A protein surface that mixes small and nonpolar side chains with charged ones poses two problems at once: a binder must fit the nonpolar parts closely without burying a charge that has no partner. The site considered here, formed by helices and adjoining loops of an HMA domain-containing protein from a Poribacteria bacterium, is of that kind. The binder was a 113-residue nanobody. Every structure and binding effect described here was predicted by computation, not measured.

Target sequence: MAMLKKAKIKIDGMTCQHCVKTVTDVMMGIDGVSQVKVNLKKGEARLKFERDLLDLELLETAIVTAGFEFVSLK

Starting nanobody: DVQLVESGGGLVQPGGSLRLSCAASESISSTYVMAWYRQGPGEQRELVAVILPDGGAAYADSVKGRFTISRDNAKNMVYLLMSNLRPEDTAVYYCNRLTRSPWGQGTQVTVSS

The predicted pose of the binder on its target:
């Protein structure tokens, strides 16, 4: 079984459920990401990912390109 | 095993247009976010545009209003229509998923007088 990690990303700019769908689709499209759950009210996305596959810089860039602000990663 | 093949690059004058094509293996392009990237001389590879499985698109600020990404799921193709091209758009253009996996050959776009 691959080593799965969890992270929480604070994302600004999500204002509706369409924004939630867009963020979810973008993040699920990134190689190495296996699960995404977005909390619109908190402006947070929780993800499960394979550390050796995930490119965190690509993740940040993809969120910014989609029109949202990548605030922090925990 | 190559699943993505870029084409359509060439030499074009400033202000010109080109349409790049990406031929993808069937299941990858229809189920994933697809993207165009570019790498100019001496530059790092940058994300240019993304297209979602449902056709929603987003763009880097440097190309907004000039480039259009699209997909044709029946043909398993992704396209990048580039308009009003400038010398700074000169780069090798790559099609891929959102990944750090190995890249194909790309297609060269050169914008010069």

Residues are numbered sequentially along each chain, not by an antibody scheme. Each variant carried swaps in the binder and was compared with the template, the best design up to that point. The starting design could not be placed on the target with confidence.

## Variant 1

Y59->R + L98->V put a positive charge in CDR2 and shortened a CDR3 side chain. Neither original residue had contacts that could be assigned. The modelled interaction got weaker. The variant also lacked a reliable pose, so no structural reason could be given.

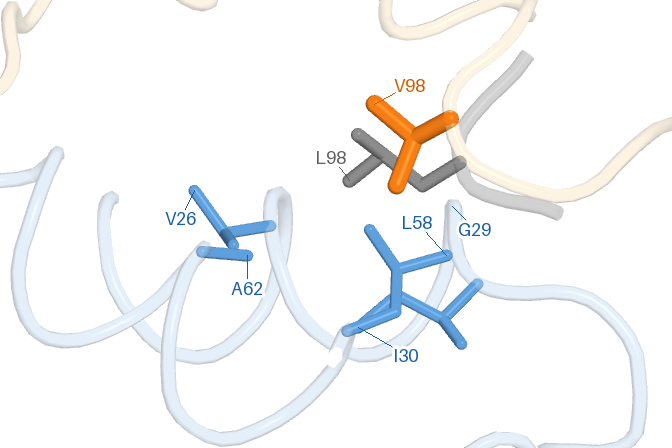
L98->V near target G29, I30 and L58, with the old side chain in gray, the new one in orange and target residues in blue. These views use one predicted model apiece and draw its polar contacts as dashes; a bond that most other predictions lack is treated as absent in the text.

## Variant 2

R100->F exchanged a charged CDR3 residue, with no established partner, for an aromatic one. This weakened the modelled interaction. Placement remained uncertain, and contacts offered no explanation.

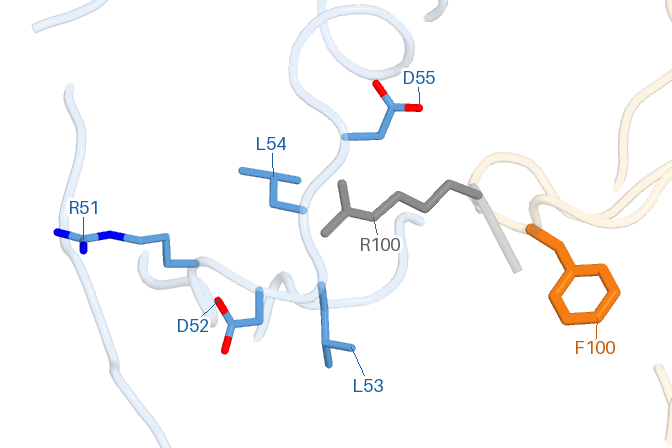
R100->F beside target residues R51 to D55.

## Variant 3

L52->D + R100->I added an acid to CDR2 and removed a base from CDR3, both at positions without defined contacts. The modelled interaction was weaker, again with no dependable pose. A more negative binder might suit this acid-rich site poorly, but that was conjecture.

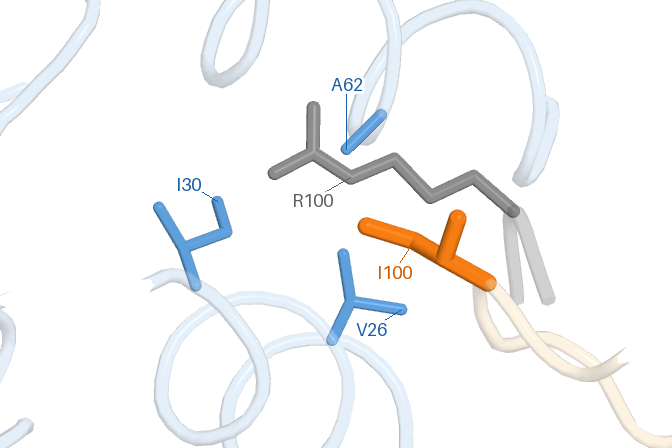
R100->I with target V26, I30 and A62, the old binder laid onto the new pose.

## Variant 4

V50->L lengthened a CDR2 side chain by one carbon; the valine had no assignable contacts. The modelled interaction became much stronger, and this variant became the template. The binder now had a credible pose, with L50 resting against target T65. Leucine branches farther from the backbone than valine, which probably let it reach the helix surface.

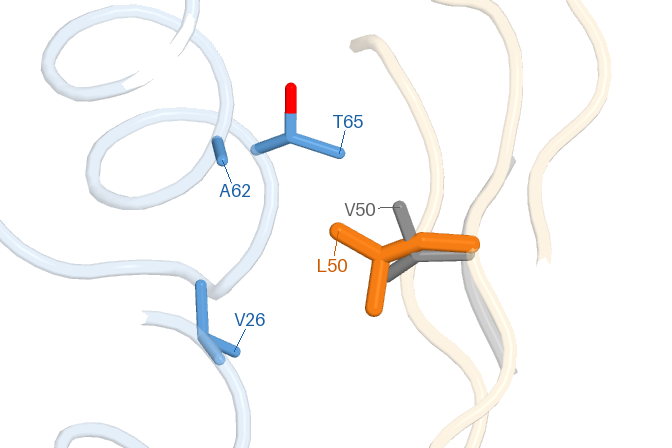
V50->L facing target V26, A62 and T65.

## Variant 5

Y32->R + A57->P altered a CDR1 and a CDR2 residue, neither in steady contact with the target. The pair strengthened the modelled interaction and was carried forward. R32 grazed target M28 and G29, while P57 made no stable contact. Arginine may have complemented the nearby acids, or proline may have stiffened its loop; the two effects could not be separated.

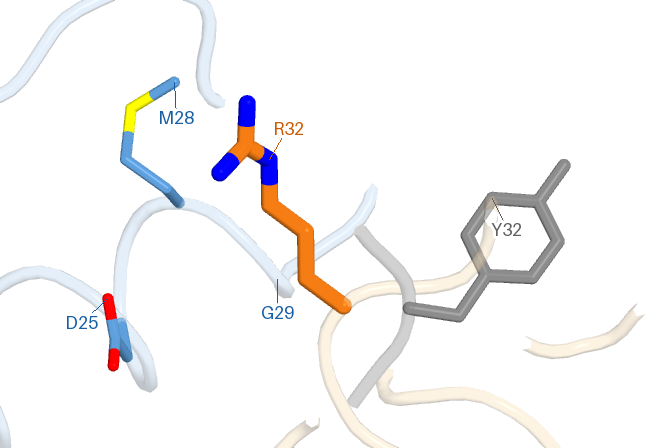
Y32->R near target D25, M28 and G29.

## Variant 6

R32->L + Y59->W replaced two marginal contacts, R32 with target M28 and G29, and Y59 with target T65. A weaker modelled interaction resulted. L32 had no steady partner, and W59 touched T65 as lightly as tyrosine had. Losing the reach and charge of arginine was a plausible cause, and the larger ring added no evident packing.

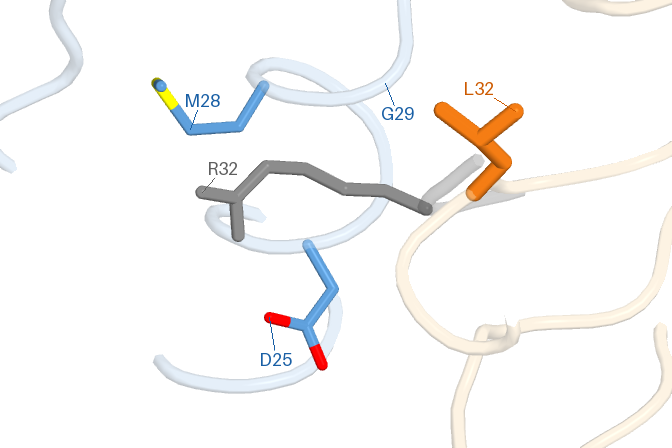
R32->L near target D25, M28 and G29.

## Variant 7

R97->K + T99->I changed two CDR3 residues that engaged target D31, R97 through a salt bridge and T99 through a hydrogen bond and packing. The modelled interaction weakened. K97 held no steady contact, and I99 lay against D31 but could not hydrogen-bond with its side chain. The carboxylate thus lost two polar partners, the likely cost. Retaining a positive charge at 97 did not preserve the bridge.

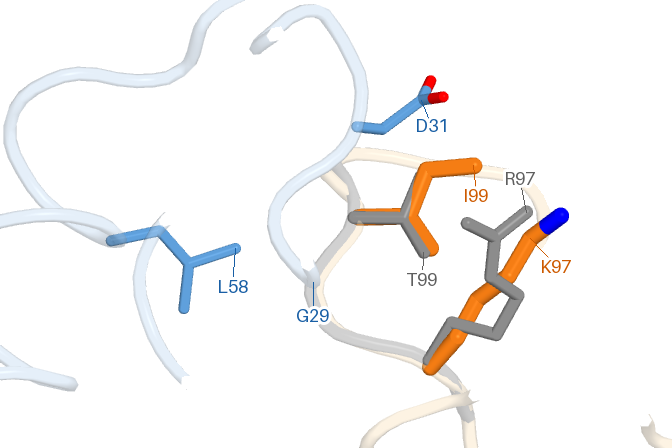
T99->I + R97->K with target G29, D31 and L58.

## Variant 8

Y59->F + L98->G removed a hydroxyl and an entire side chain. Y59 had brushed target T65; L98 had nestled against target G29, I30 and L58 and formed a backbone-to-backbone hydrogen bond with D31. The modelled interaction got much weaker.

The binder shifted, leaving F59 without steady contact and G98 skimming target L53, L54, D55 and L58. Binder R32 gained a salt bridge to target D31, and binder V33 engaged target G29 and I30. However, binder L47 left target T61 and T65, and binder D54 lost its salt bridge to target K21. The leucine had probably anchored the pose, although its removal was not tested alone.

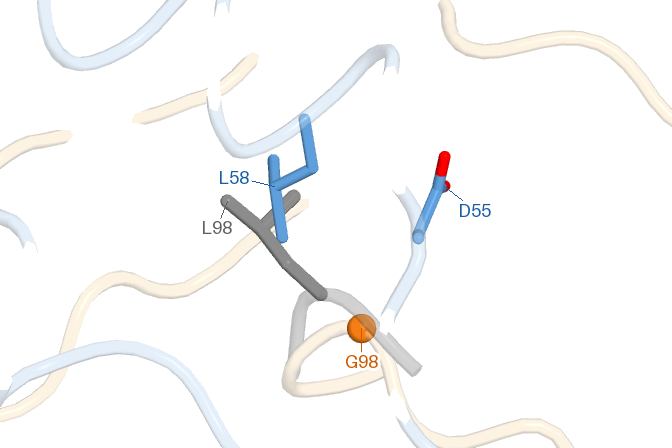
L98->G with target D55 and L58, the old binder laid onto the new pose.

## Variant 9

P53->K + T99->K introduced two lysines. P53, in CDR2, had no steady contact, whereas T99 hydrogen-bonded to target D31 and lay against it. The modelled interaction grew stronger, and both swaps entered the template. K53 found no stable partner, K99 kept only the packing on D31, and binder L50 lost a contact with target A62. These contacts did not explain the gain, though longer-range attraction to the acidic surface may have contributed.

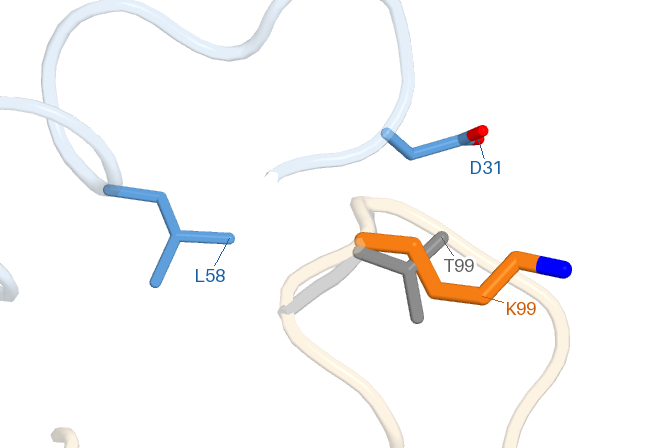
T99->K beside target D31 and L58.

## Variant 10

L50->T + Y59->F changed two CDR2 residues at target T65, which L50 pressed against and Y59 only brushed. The modelled interaction was far weaker. Both new residues made only glancing contact with T65, and binder L98 lost target G29, although binder R32 gained a salt bridge to target D25. Threonine, short and branched like the original valine, probably could not fill the space, but Y59->F may have shared the cost.

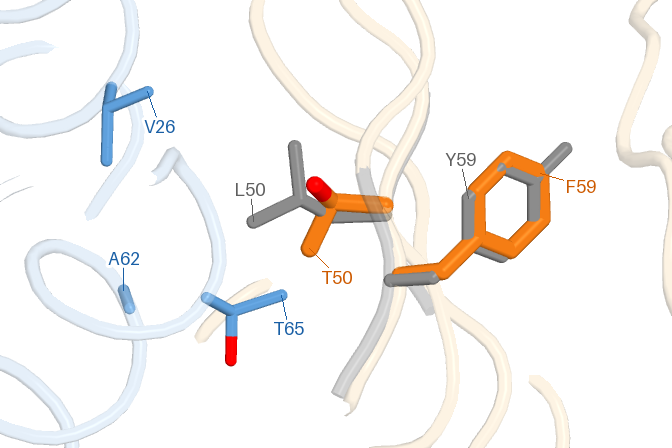
L50->T + Y59->F with target V26, A62 and T65.

## Variant 11

A58->S + K99->S placed serines where A58, in CDR2, met target T65 and K99 lay against target D31. With these the modelled interaction got stronger, and the template was updated. S58 stayed on T65, S99 restored a hydrogen bond to D31, and binder L50 regained target A62. Binder R100 lost a hydrogen bond to the backbone of target D52. A small hydroxyl suits a carboxylate at close range and may have helped, but neither serine was tested separately.

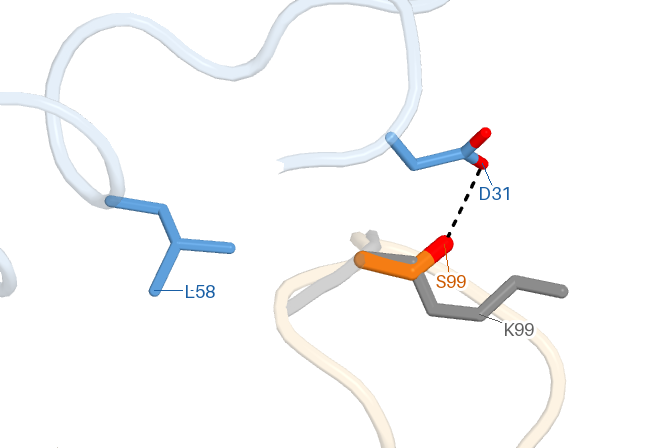
K99->S beside target D31 and L58.

## Variant 12

L52->I + S99->H replaced the leucine lying on target D25 and V26 and the serine bonded to target D31. The modelled interaction weakened sharply. I52 kept both contacts and added target T22, but H99 only skimmed target D31 and L58. Binder D54 lost its bridge to target K21 and moved away from the like charge of target D25, which binder R32 now bridged. The imidazole may have been too bulky beside D31, or isoleucine may have displaced CDR2.

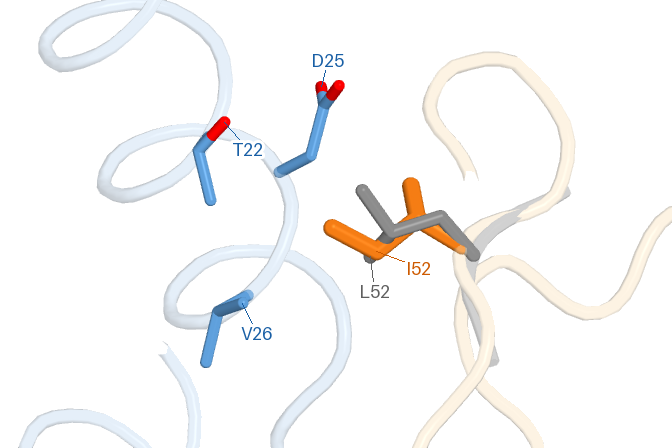
L52->I against target T22, D25 and V26.

## Variant 13

L52->D + L98->Y changed the leucine on target D25 and V26 and the one on target G29, I30 and L58. The result was a much weaker modelled interaction, with no trustworthy pose. An aspartate at 52 would face the like charge of D25, and tyrosine might not fit the space at 98; either could have been responsible.

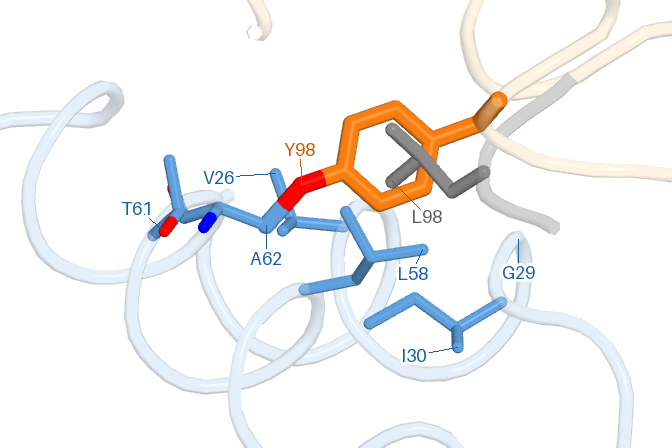
L98->Y with target G29, I30, L58 and A62.

## Variant 14

L50->F enlarged the residue resting on target A62 and T65. The modelled interaction was essentially unchanged, and the template kept its leucine. F50 additionally reached target V26 and A66, while binder L98 lost contact with target G29. The patch apparently had room for a ring, with the added packing perhaps offset by that loss.

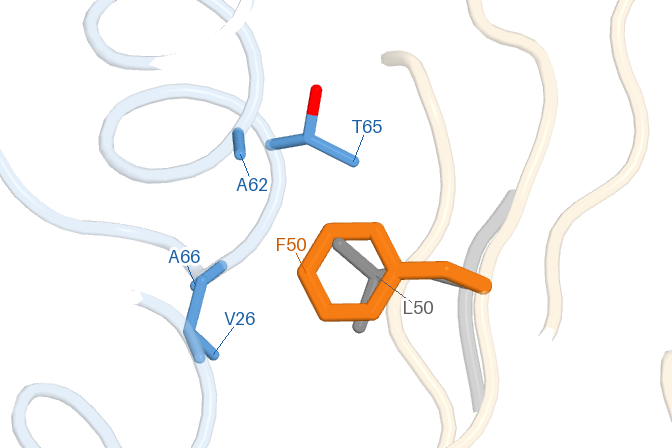
L50->F against target V26, A62, T65 and A66.

## Variant 15

L52->W + R97->V replaced the leucine on target D25 and V26 and the arginine bridging to target D31. The modelled interaction became far weaker, and the binder could no longer be placed reliably. Valine cannot form the salt bridge, and tryptophan may have crowded the helix, but their shares were unknown.

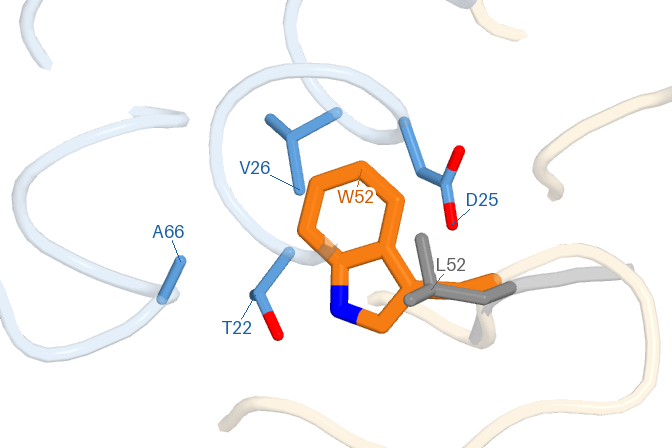
L52->W with target T22, D25, V26 and A66, the variant laid onto the earlier design's pose.

## Variant 16

L50->I + L98->I substituted an isomer for two leucines, one on target A62 and T65, the other on target G29, I30 and L58. This greatly weakened the modelled interaction and left no credible pose. Since size and hydrophobicity were nearly unchanged, shape was the likely cause: isoleucine branches next to the backbone, as did valine and threonine at 50.

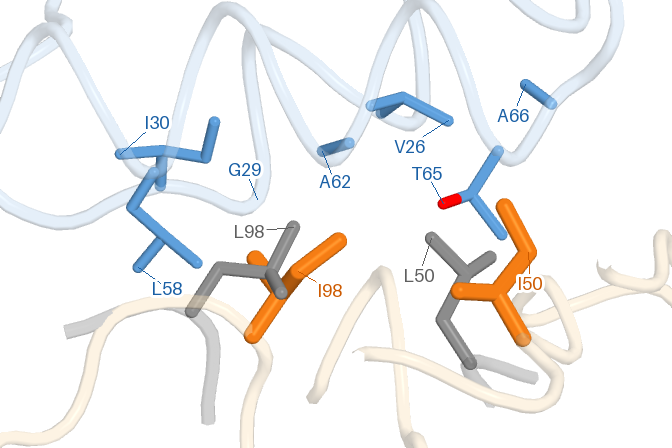
L98->I + L50->I with target G29, I30, L58, A62 and T65.

## Variant 17

V33->S + L98->M altered a CDR1 valine on target G29 and the leucine on target G29, I30 and L58. The modelled interaction got much weaker. S33 still met G29; M98 kept I30, L58 and the backbone bond to target D31 but lost G29. Binder R32 left target M28 and G29 for a salt bridge with D31, and binder L47 lost target A62. Looser nonpolar packing around G29 was a plausible reason, attributable to either swap.

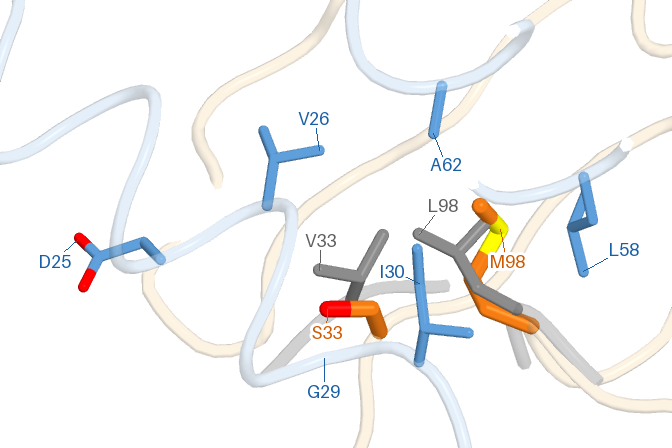
L98->M + V33->S with target V26, G29, I30 and L58.

## Final design and site requirements

The best design was variant 11, which differed from the start by Y32->R + V50->L + P53->K + A57->P + A58->S + T99->S. Its modelled interaction was much stronger than that of the starting nanobody, and its interface was predicted with confidence.

Final sequence: DVQLVESGGGLVQPGGSLRLSCAASESISSTRVMAWYRQGPGEQRELVALILKDGGPSYADSVKGRFTISRDNAKNMVYLLMSNLRPEDTAVYYCNRLSRSPWGQGTQVTVSS

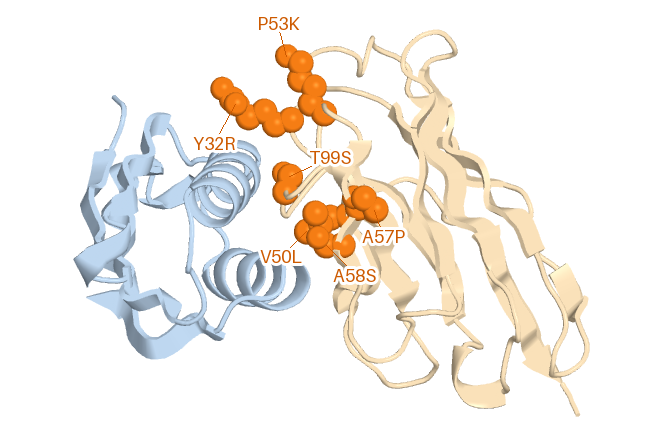
The final complex, target in pale blue and binder in pale orange, with side chains that differ from the start as orange spheres.

The predictions favored leucines across the target's helices: binder L50 on A62 and T65, L52 on D25 and V26, and L98 on G29, I30 and L58. Phenylalanine was an equal alternative at 50. Binder framework residues Y37 and L47 extended this surface over target L58, T61, A62 and T65, with binder S58 also on T65 and binder R32 and V33 covering the target's M28 and G29 patch.

Target D31 was the polar focus, best served in the models by a salt bridge from binder R97, a backbone bond from L98 and a hydrogen bond from S99, although lysine at 99 showed that the last was dispensable. At the edges, binder D54 paired with target K21 despite lying near D25, and binder R100 met the backbone of target L54 and lay against D55.

The predictions disfavored side chains branched next to the backbone at binder position 50, aspartate or tryptophan at 52, bulky histidine at 99, and every tested replacement of Y59, R97 or L98. Most of these came from paired swaps, so the evidence for any single position was provisional.